# How a nanobody meets the helical face of CopZ

The surface covered by this nanobody consists of two helices and their adjoining loops on CopZ, a copper chaperone from Bacillota. Alanines, a glycine and a leucine form a nonpolar patch bordered by charged residues. All structures and binding effects here are computed, and would need confirming by experiment.

Target: MTKKIYIEGMTCNHCAKAVENALKGLHGVMSASVNLAEKYAVVELHHPIEDEKFVAAVDDAGYKVVKIE

Starting nanobody: EVQLVESGGGLVQPGGSLRLSCAASGFTVYDYTMGWFRQAPGQEREFVALIFRRTRVTDYSDSAKGRFTISRDNAKNTVYLQMNSLKPEDTGVYFCAAQSRGSNLNSPEGWQYWGQGTQVTVSS

A model of the two together, with the target as the first chain:
């Protein structure tokens, strides 16, 4: 199961890595990969995770979720 | 000066309950992501639960989900871990931790501040 998370504020590879680490820290996330050019992260999930957890994790890292698909 | 002081640990029988407290000073718990880790003898510290700064959003390890609840009391500047249905494998030292910037949430390396820990022993 995958989700695509659009994120504002990521301007460099260090920003991308911080977001990846924050998302991977959530219970149920198998992997997280940021596409910096297109401004989104793709997460692979063991099970469904509430969108609010993705929002909280990205906000905690210092960035903002725009939408989740 | 930042300090985290855990309390509420003790000896409890399997199936029992305990409530751990983490009193914080030097910062406001609302503004920090707060978490609990535990360490069994001979093991690395393992993630138990967190509550995200400025939210009521929480996350739990597999072993804690459904049995443990992390919460925050802003008026007392204190974080709690309610532990129910305790099992012998829950035995260990429980540490309160805080971080101001999210990274490596499930690993001890990502957390800036730590308490000294409180012992929880689950045994007949």
């Amino acid at each position: 199961m995958t989700k695509k998370i659009y994120i504002e504020g990521m301007t460099c590879n260090h920003c991308a890595k911080a977001v990846e680490n924050a998302l991977k820290g959530l219970h149920g996330v198998m992997s997280a990969s940021v596409n910096l050019a297109e401004k989104y992260a793709v997460v692979e999930l063991h099970h469904p995770i509430e969108d609010e957890k993705f929002v909280a994790a990205v906000d905690d890292a210092g960035y903002k979720v725009v939408k989740i698909e | 000066e930042v300090q985290l002081v855990e309390s509420g640990g003790g000896l409890v029988q399997p199936g029992g309950s305990l409530r751990l407290s983490c009193a914080a000073s030097g910062f406001t718990v609302y503004d920090y992501t707060m978490g609990w880790f535990r360490q069994a003898p001979g093991q690395e510290r393992e993630f138990v639960a967190l509550i995200f700064r400025r939210t009521r959003v929480t996350d739990y390890s597999d072993s804690a989900k459904g049995r443990f609840t992390i919460s925050r009391d802003n008026a007392k500047n204190t974080v709690y871990l309610q532990m129910n249905s305790l099992k012998p494998e829950d035995t260990g030292v429980y540490f309160c931790a805080a971080q101001s910037r999210g990274s490596n949430l499930n690993s001890p390396e990502g957390w800036q501040y730590w308490g000294q820990g409180t012992q929880v022993t689950v045994s007949s």

Numbering is sequential along each chain, with no antibody scheme. At the start, binder Phe52 in CDR2 rests on target Leu26, Ala56, Ala57 and Asp60. That aspartate also makes polar contacts with binder Thr33, Arg53 and Gly102. Binder Asp59 pairs with target Lys53, while binder Leu105 and Asn106 in CDR3 cover target Gly25.

## CDR3 against the helices

Design 1, p.Asn106Asp + p.Gly110Ser, underperforms the start in silico. Binder Asn106 lay against target Gly25, while binder Gly110 had no regular partner. No reliable complex emerges, so the cause is uncertain: a charge may be unwelcome beside the helix, or the loop may need glycine's flexibility. The start remains the running best.

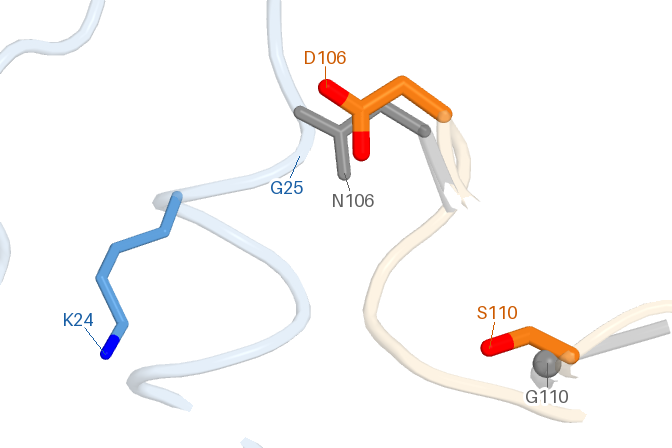
The changes p.Asn106Asp + p.Gly110Ser with target Lys24 and Gly25, showing old side chains in gray, new ones in orange and target residues in blue. These views use one predicted model apiece and draw its polar contacts as dashes; the text counts only contacts that most of the models share.

Design 2, p.Ser103Asp + p.Asn104Ile, is predicted to be advantageous. Both old residues grazed target Asn21; binder Ile104 still does, while Asp103 brushes target Asp60. Binder Leu105 gains packing on target Ala22, although binder Gly102 loses its hydrogen bonds to target Asp60. Better nonpolar contact may outweigh that loss. Both changes are carried forward.

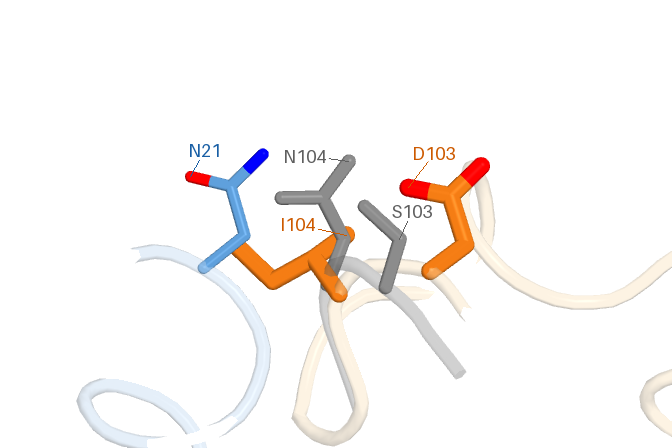
The changes p.Ser103Asp + p.Asn104Ile beside target Asn21.

With design 3, p.Ser100Glu + p.Leu105Ile, predicted binding is improved over the running best. Binder position 100 has no lasting target contact before or after. At 105, leucine covered target Ala22 and Gly25, whereas isoleucine covers Gly25 and Leu26. Binder Gly102 recovers a backbone hydrogen bond with target Asp60, and binder Asp103 meets target Ala18 and bonds backbone to backbone with Ala22. Isoleucine branches closer to the main chain, which may reseat the loop. Both changes stay.

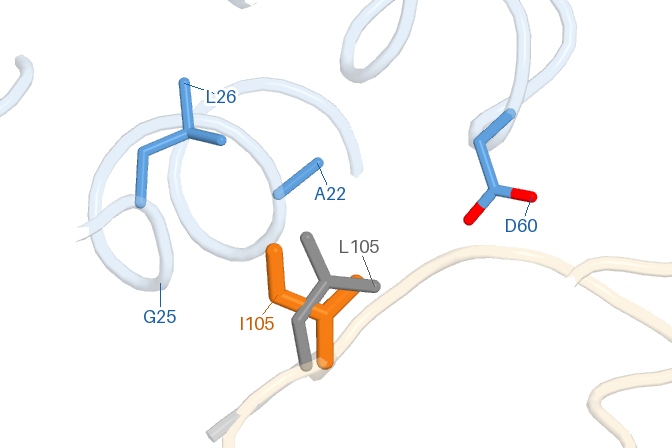
The change p.Leu105Ile among target Ala22, Gly25, Leu26 and Asp60.

Design 4, p.Gln99Arg + p.Asp103Pro, scores far below the running best. Binder Arg99 forms a salt bridge with target Asp60, which glutamine hardly reached. Binder Pro103 keeps contact with target Ala18 but gives up aspartate's packing on Asn21 and backbone bond with Ala22. Binder Arg53 also loses a hydrogen bond to the backbone of target Asp59. Proline, rigid and lacking an amide hydrogen, may distort the loop. The pair is dropped.

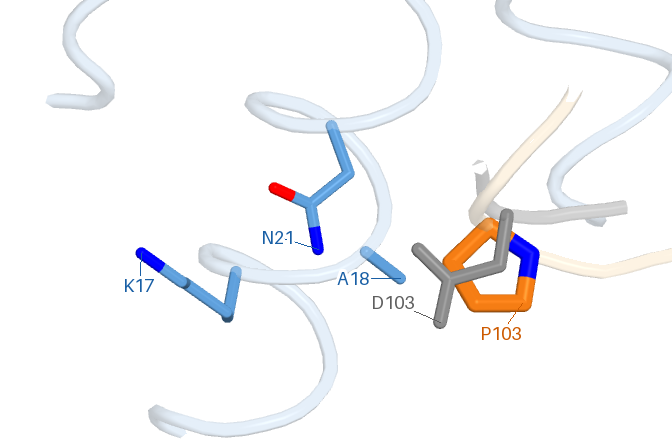
The change p.Asp103Pro near target Lys17, Ala18 and Asn21.

Design 5, p.Asp31Glu + p.Gln99Arg, outperforms the running best in silico. Neither acid at binder position 31 engages the target steadily, but Arg99 now lies against target Asp60 and pairs with its charge. CDR3 trades contacts: its backbone bonds to target Asp60 and Ala22 give way to bonds from binder Gly102 and Ile105 to target Asn21, and Ile105 gains packing on target Ala22. Arginine is the likelier contributor, which casts further suspicion on design 4's proline. Both changes join the running best.

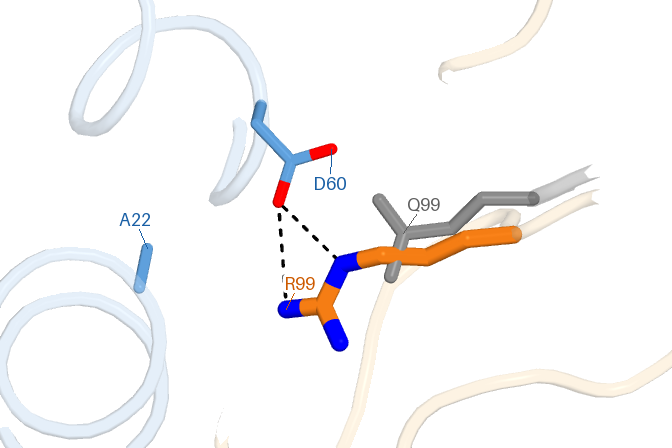
The change p.Gln99Arg with target Ala22 and Asp60.

## The CDR2 edge and the CDR3 loop

Design 6, p.Thr58Glu + p.Asp59Asn, is expected to hurt greatly. Target Lys53 had a hydrogen bond with the backbone of binder Thr58 and a salt bridge with binder Asp59, which also engaged target Leu26 and His27. Now the nanobody shifts, leaving its Glu58 without a stable partner and its Asn59 just skimming target Asn21. Both CDR3 backbone bonds to Asn21 vanish. A negative charge moved one position along apparently cannot replace the original pairing.

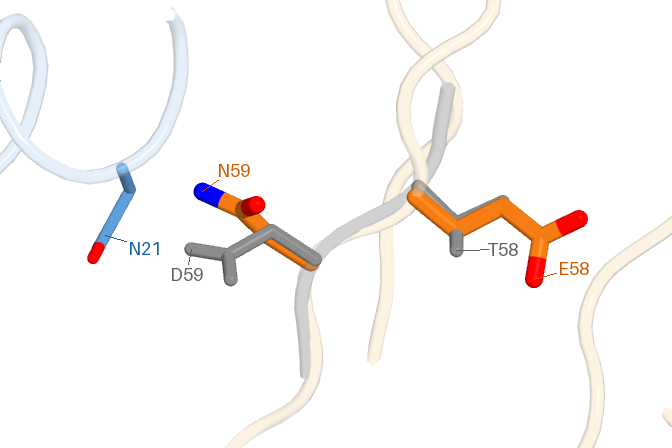
The changes p.Thr58Glu + p.Asp59Asn with target Asn21, the old binder superimposed on the new pose.

Design 7, p.Arg99Leu + p.Ile104Leu, is predicted to be severely damaging. Binder Leu104 lies on target Asn21 as isoleucine did, but binder Leu99 scarcely reaches target Asp60 and cannot form a salt bridge. The backbone bonds to target Asn21 also disappear. Binder Arg53 picks up a salt bridge to Asp60, which suggests that pairing this charge is insufficient when CDR3 loses its seating.

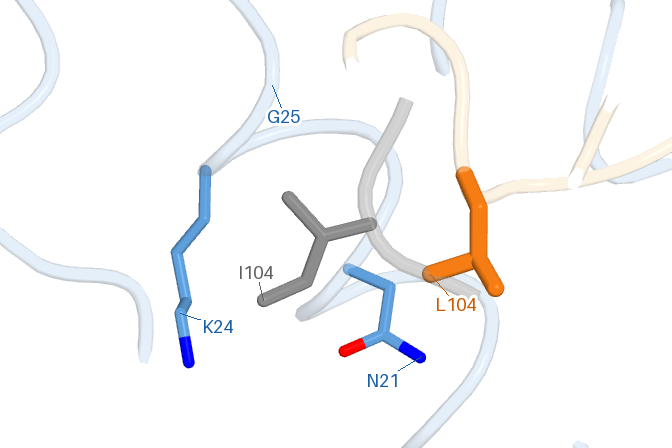
The change p.Ile104Leu beside target Asn21, Lys24 and Gly25.

For design 8, p.Thr58Val + p.Asp103Arg, predicted binding is sharply reduced. Binder position 58 loses its backbone bond to target Lys53, and binder position 103 its faint contact with target Asn21. New contacts appear, including a hydrogen bond from binder Arg101 to the backbone of target Asp59, but binder Arg53 loses its own bond there and CDR3 loses both bonds to Asn21. Removing a hydroxyl or reversing a charge may unsettle the loops indirectly.

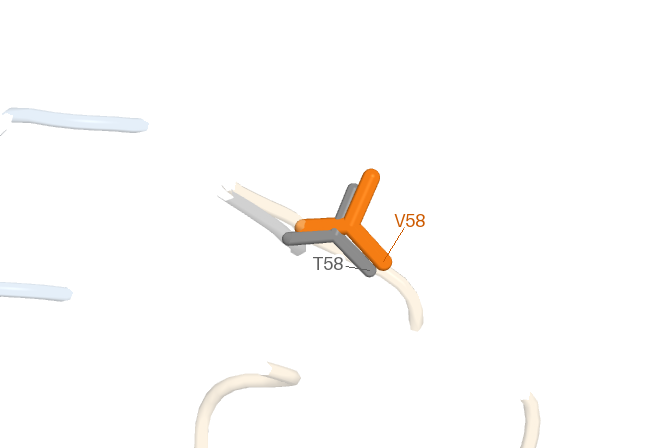
The change p.Thr58Val, with no target residue near enough to draw.

## The nonpolar patch

Design 9, p.Phe52Tyr + p.Asp103Ser, underperforms in silico by a wide margin. Binder Tyr52 covers the same residues as phenylalanine, and Ser103 grazes target Asn21 as aspartate did. The losses lie nearby: binder Asp59 stops packing against target Leu26, binder Arg99 stops packing against target Asp60, and binder Gly102 loses its bond to Asn21. The added hydroxyl may crowd the patch, though the changed residues' own contacts explain little.

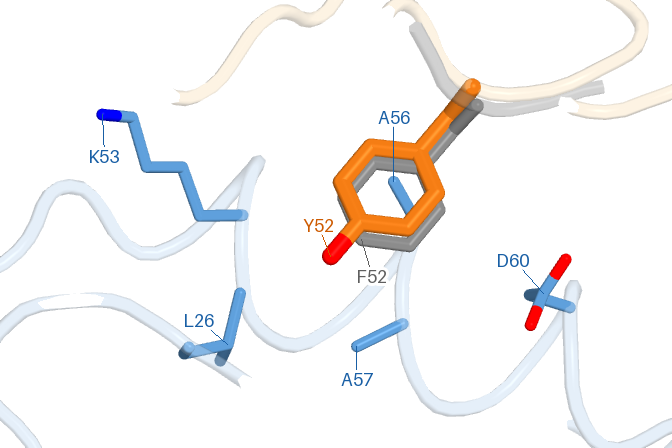
The change p.Phe52Tyr over target Leu26, Lys53, Ala56, Ala57 and Asp60.

Design 10, p.Phe52Gln + p.Ile104Asn, scores far below the running best. Polar amides replace the binder's ring over target Leu26, Ala56 and Ala57 and its isoleucine against target Asn21. The nanobody cannot be placed with confidence, plausibly because it has less nonpolar surface to bury.

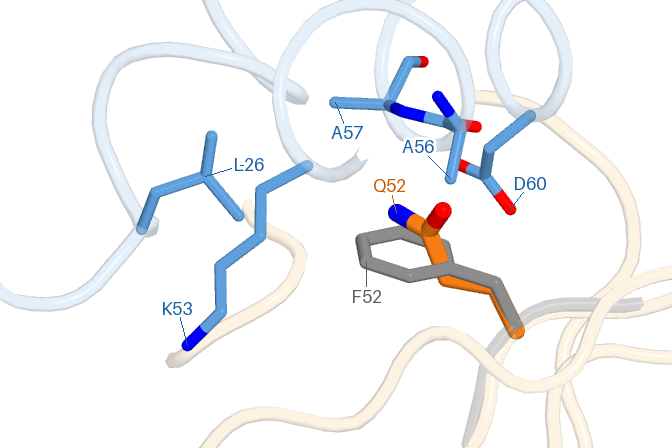
The change p.Phe52Gln, overlaid on the earlier pose near target Leu26, Ala56 and Ala57.

Design 11, p.Phe52Ile + p.Ile104Glu, is expected to hurt badly. No dependable arrangement emerges to show new contacts. Isoleucine at binder position 52 is nonpolar but may not span the patch as a flat ring does, while glutamate brings a charge where a hydrocarbon lay against target Asn21.

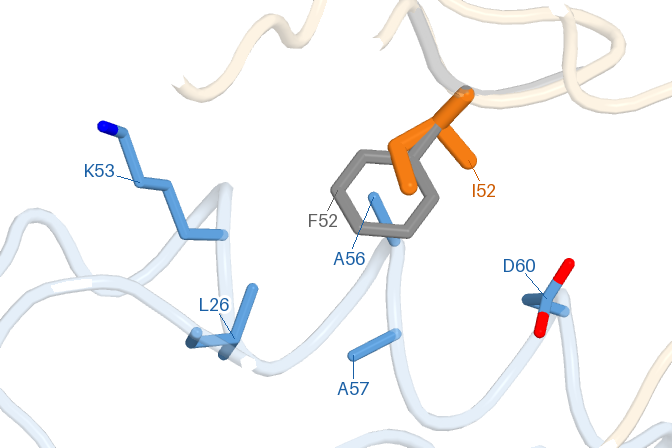
The change p.Phe52Ile, overlaid on the earlier pose near target Leu26, Ala57 and Asp60.

## Around target Asp60 and Asn21

In design 12, p.Thr33Tyr + p.Asn106Lys, predicted binding is greatly reduced. Binder Thr33 was hydrogen-bonded to target Asp60, and binder Asn106 to the backbone of target Gly25. The new complex is too uncertain to read, but both replacements are longer and may overshoot these close partners.

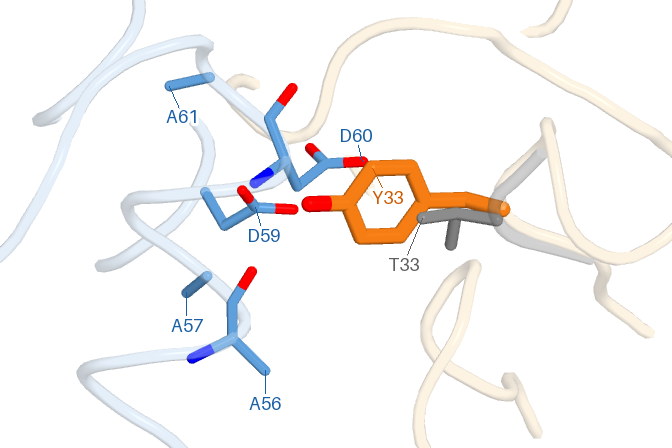
The change p.Thr33Tyr, placed on the earlier pose near target Ala57, Asp60 and Ala61.

Design 13, p.Arg99Thr + p.Gly102Ser, is predicted to be highly damaging. Threonine cannot reproduce the salt bridge from binder Arg99 to target Asp60, and serine may restrict the turn that lets binder Gly102 bond to target Asn21. Without a trustworthy pose, the actual cause remains open.

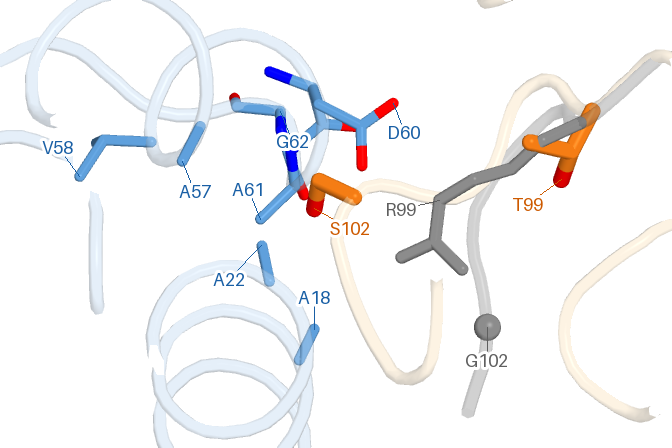
The changes p.Arg99Thr + p.Gly102Ser, placed on the earlier pose near target Ala18, Ala22 and Asp60.

Design 14, p.Asp103Thr + p.Ile104Arg, strongly underperforms in silico. Binder position 103 remains marginal, but Arg104 only brushes target Asn21 and Lys24, where isoleucine rested on Asn21. Both CDR3 backbone bonds to Asn21 go, as does the packing of binder Ile105 on target Ala22. Repulsion between the arginine and the target's lysine may loosen the loop.

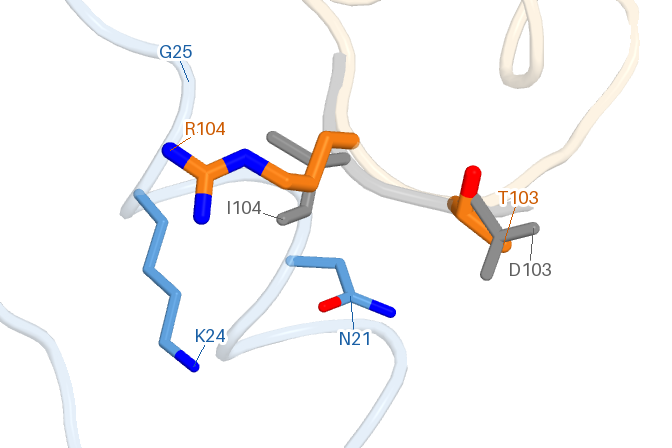
The changes p.Asp103Thr + p.Ile104Arg beside target Asn21, Lys24 and Gly25.

## CDR2 along the second helix

Design 15, p.Arg53Lys + p.Val57Lys, scores far below the running best. Binder Arg53 held target Asp59 by both its charge and its backbone, while binder Val57 sat against target Glu52, Lys53 and Ala56. No clear binding mode is found. Lysine lacks arginine's forked hydrogen-bonding group, and at position 57 it may be repelled by target Lys53.

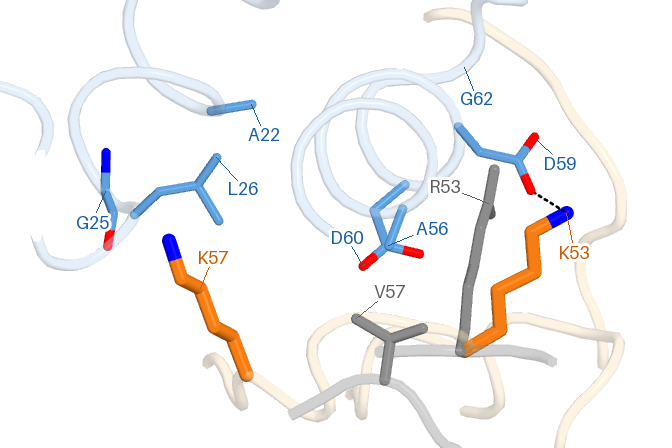
The changes p.Arg53Lys + p.Val57Lys, superimposed on the earlier pose with target Ala56, Asp59 and Asp60.

Design 16, p.Phe52Tyr + p.Val57Trp, is expected to hurt severely. Both original binder side chains touched target Ala56, so enlarging them together may overfill the space above the helix. The modelled placement is too doubtful to confirm this.

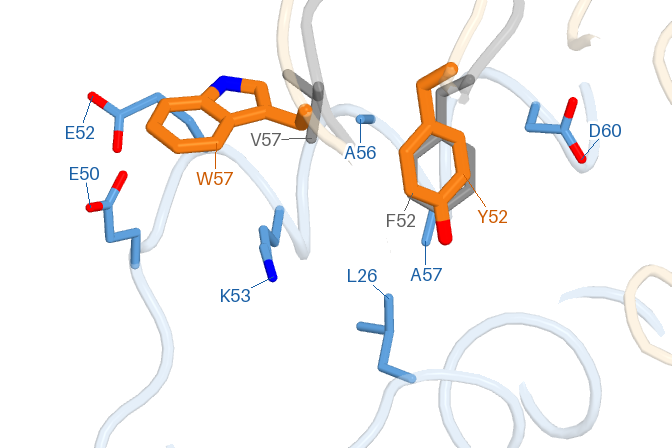
The changes p.Phe52Tyr + p.Val57Trp, set on the earlier pose near target Leu26, Glu52, Lys53 and Ala56.

With design 17, p.Thr33Asn + p.Phe52Trp, predicted binding is much reduced. Binder Thr33 and Phe52 both met target Asp60. Asparagine may miss threonine's hydrogen-bond geometry, and tryptophan may be too broad for the patch, but there is no reliable structure to distinguish these possibilities.

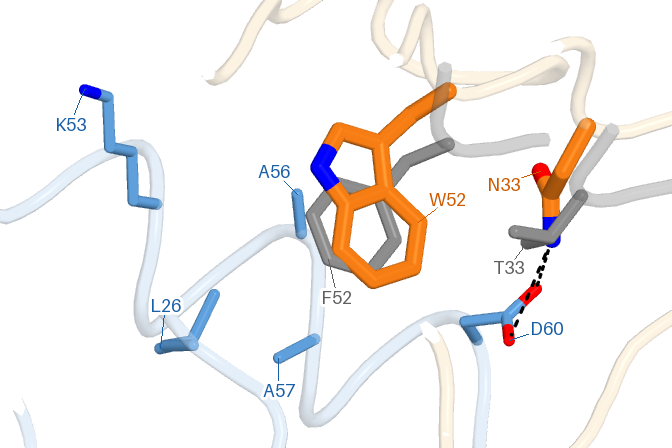
The changes p.Thr33Asn + p.Phe52Trp, set on the earlier pose near target Leu26, Ala56, Ala57 and Asp60.

## The whole interface

Design 5 is the best overall, scoring far above the start with a confidently modelled interface. It carries p.Asp31Glu + p.Gln99Arg + p.Ser100Glu + p.Ser103Asp + p.Asn104Ile + p.Leu105Ile.

Final nanobody: EVQLVESGGGLVQPGGSLRLSCAASGFTVYEYTMGWFRQAPGQEREFVALIFRRTRVTDYSDSAKGRFTISRDNAKNTVYLQMNSLKPEDTGVYFCAARERGDIINSPEGWQYWGQGTQVTVSS

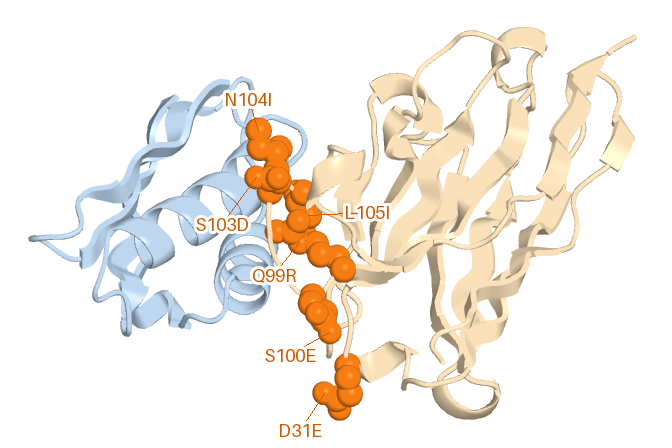
The final complex, with the target pale blue, the binder pale orange and side chains that differ from the start as orange spheres.

Because changes came in pairs, preferences at single positions are inferences. The predictions favor binder Phe52 on the patch formed by target Leu26, Ala56 and Ala57, with the binder's compact Val57 alongside. Around this center they favor matched charges: binder Arg99 with target Asp60, binder Arg53 with target Asp59, and binder Asp59 with target Lys53. Short polar side chains, binder Thr33 and Asn106, supply hydrogen bonds to target Asp60 and Gly25, and the backbone of binder Thr58 adds one to target Lys53.

On the first helix, the predictions favor isoleucines at binder positions 104 and 105, in a loop that keeps Gly102 and Asp103 and offers its backbone to target Asn21. They disfavor designs that replace the central phenylalanine, enlarge its neighbors, remove the paired charges, put proline at binder position 103, or place polar or charged side chains at 104.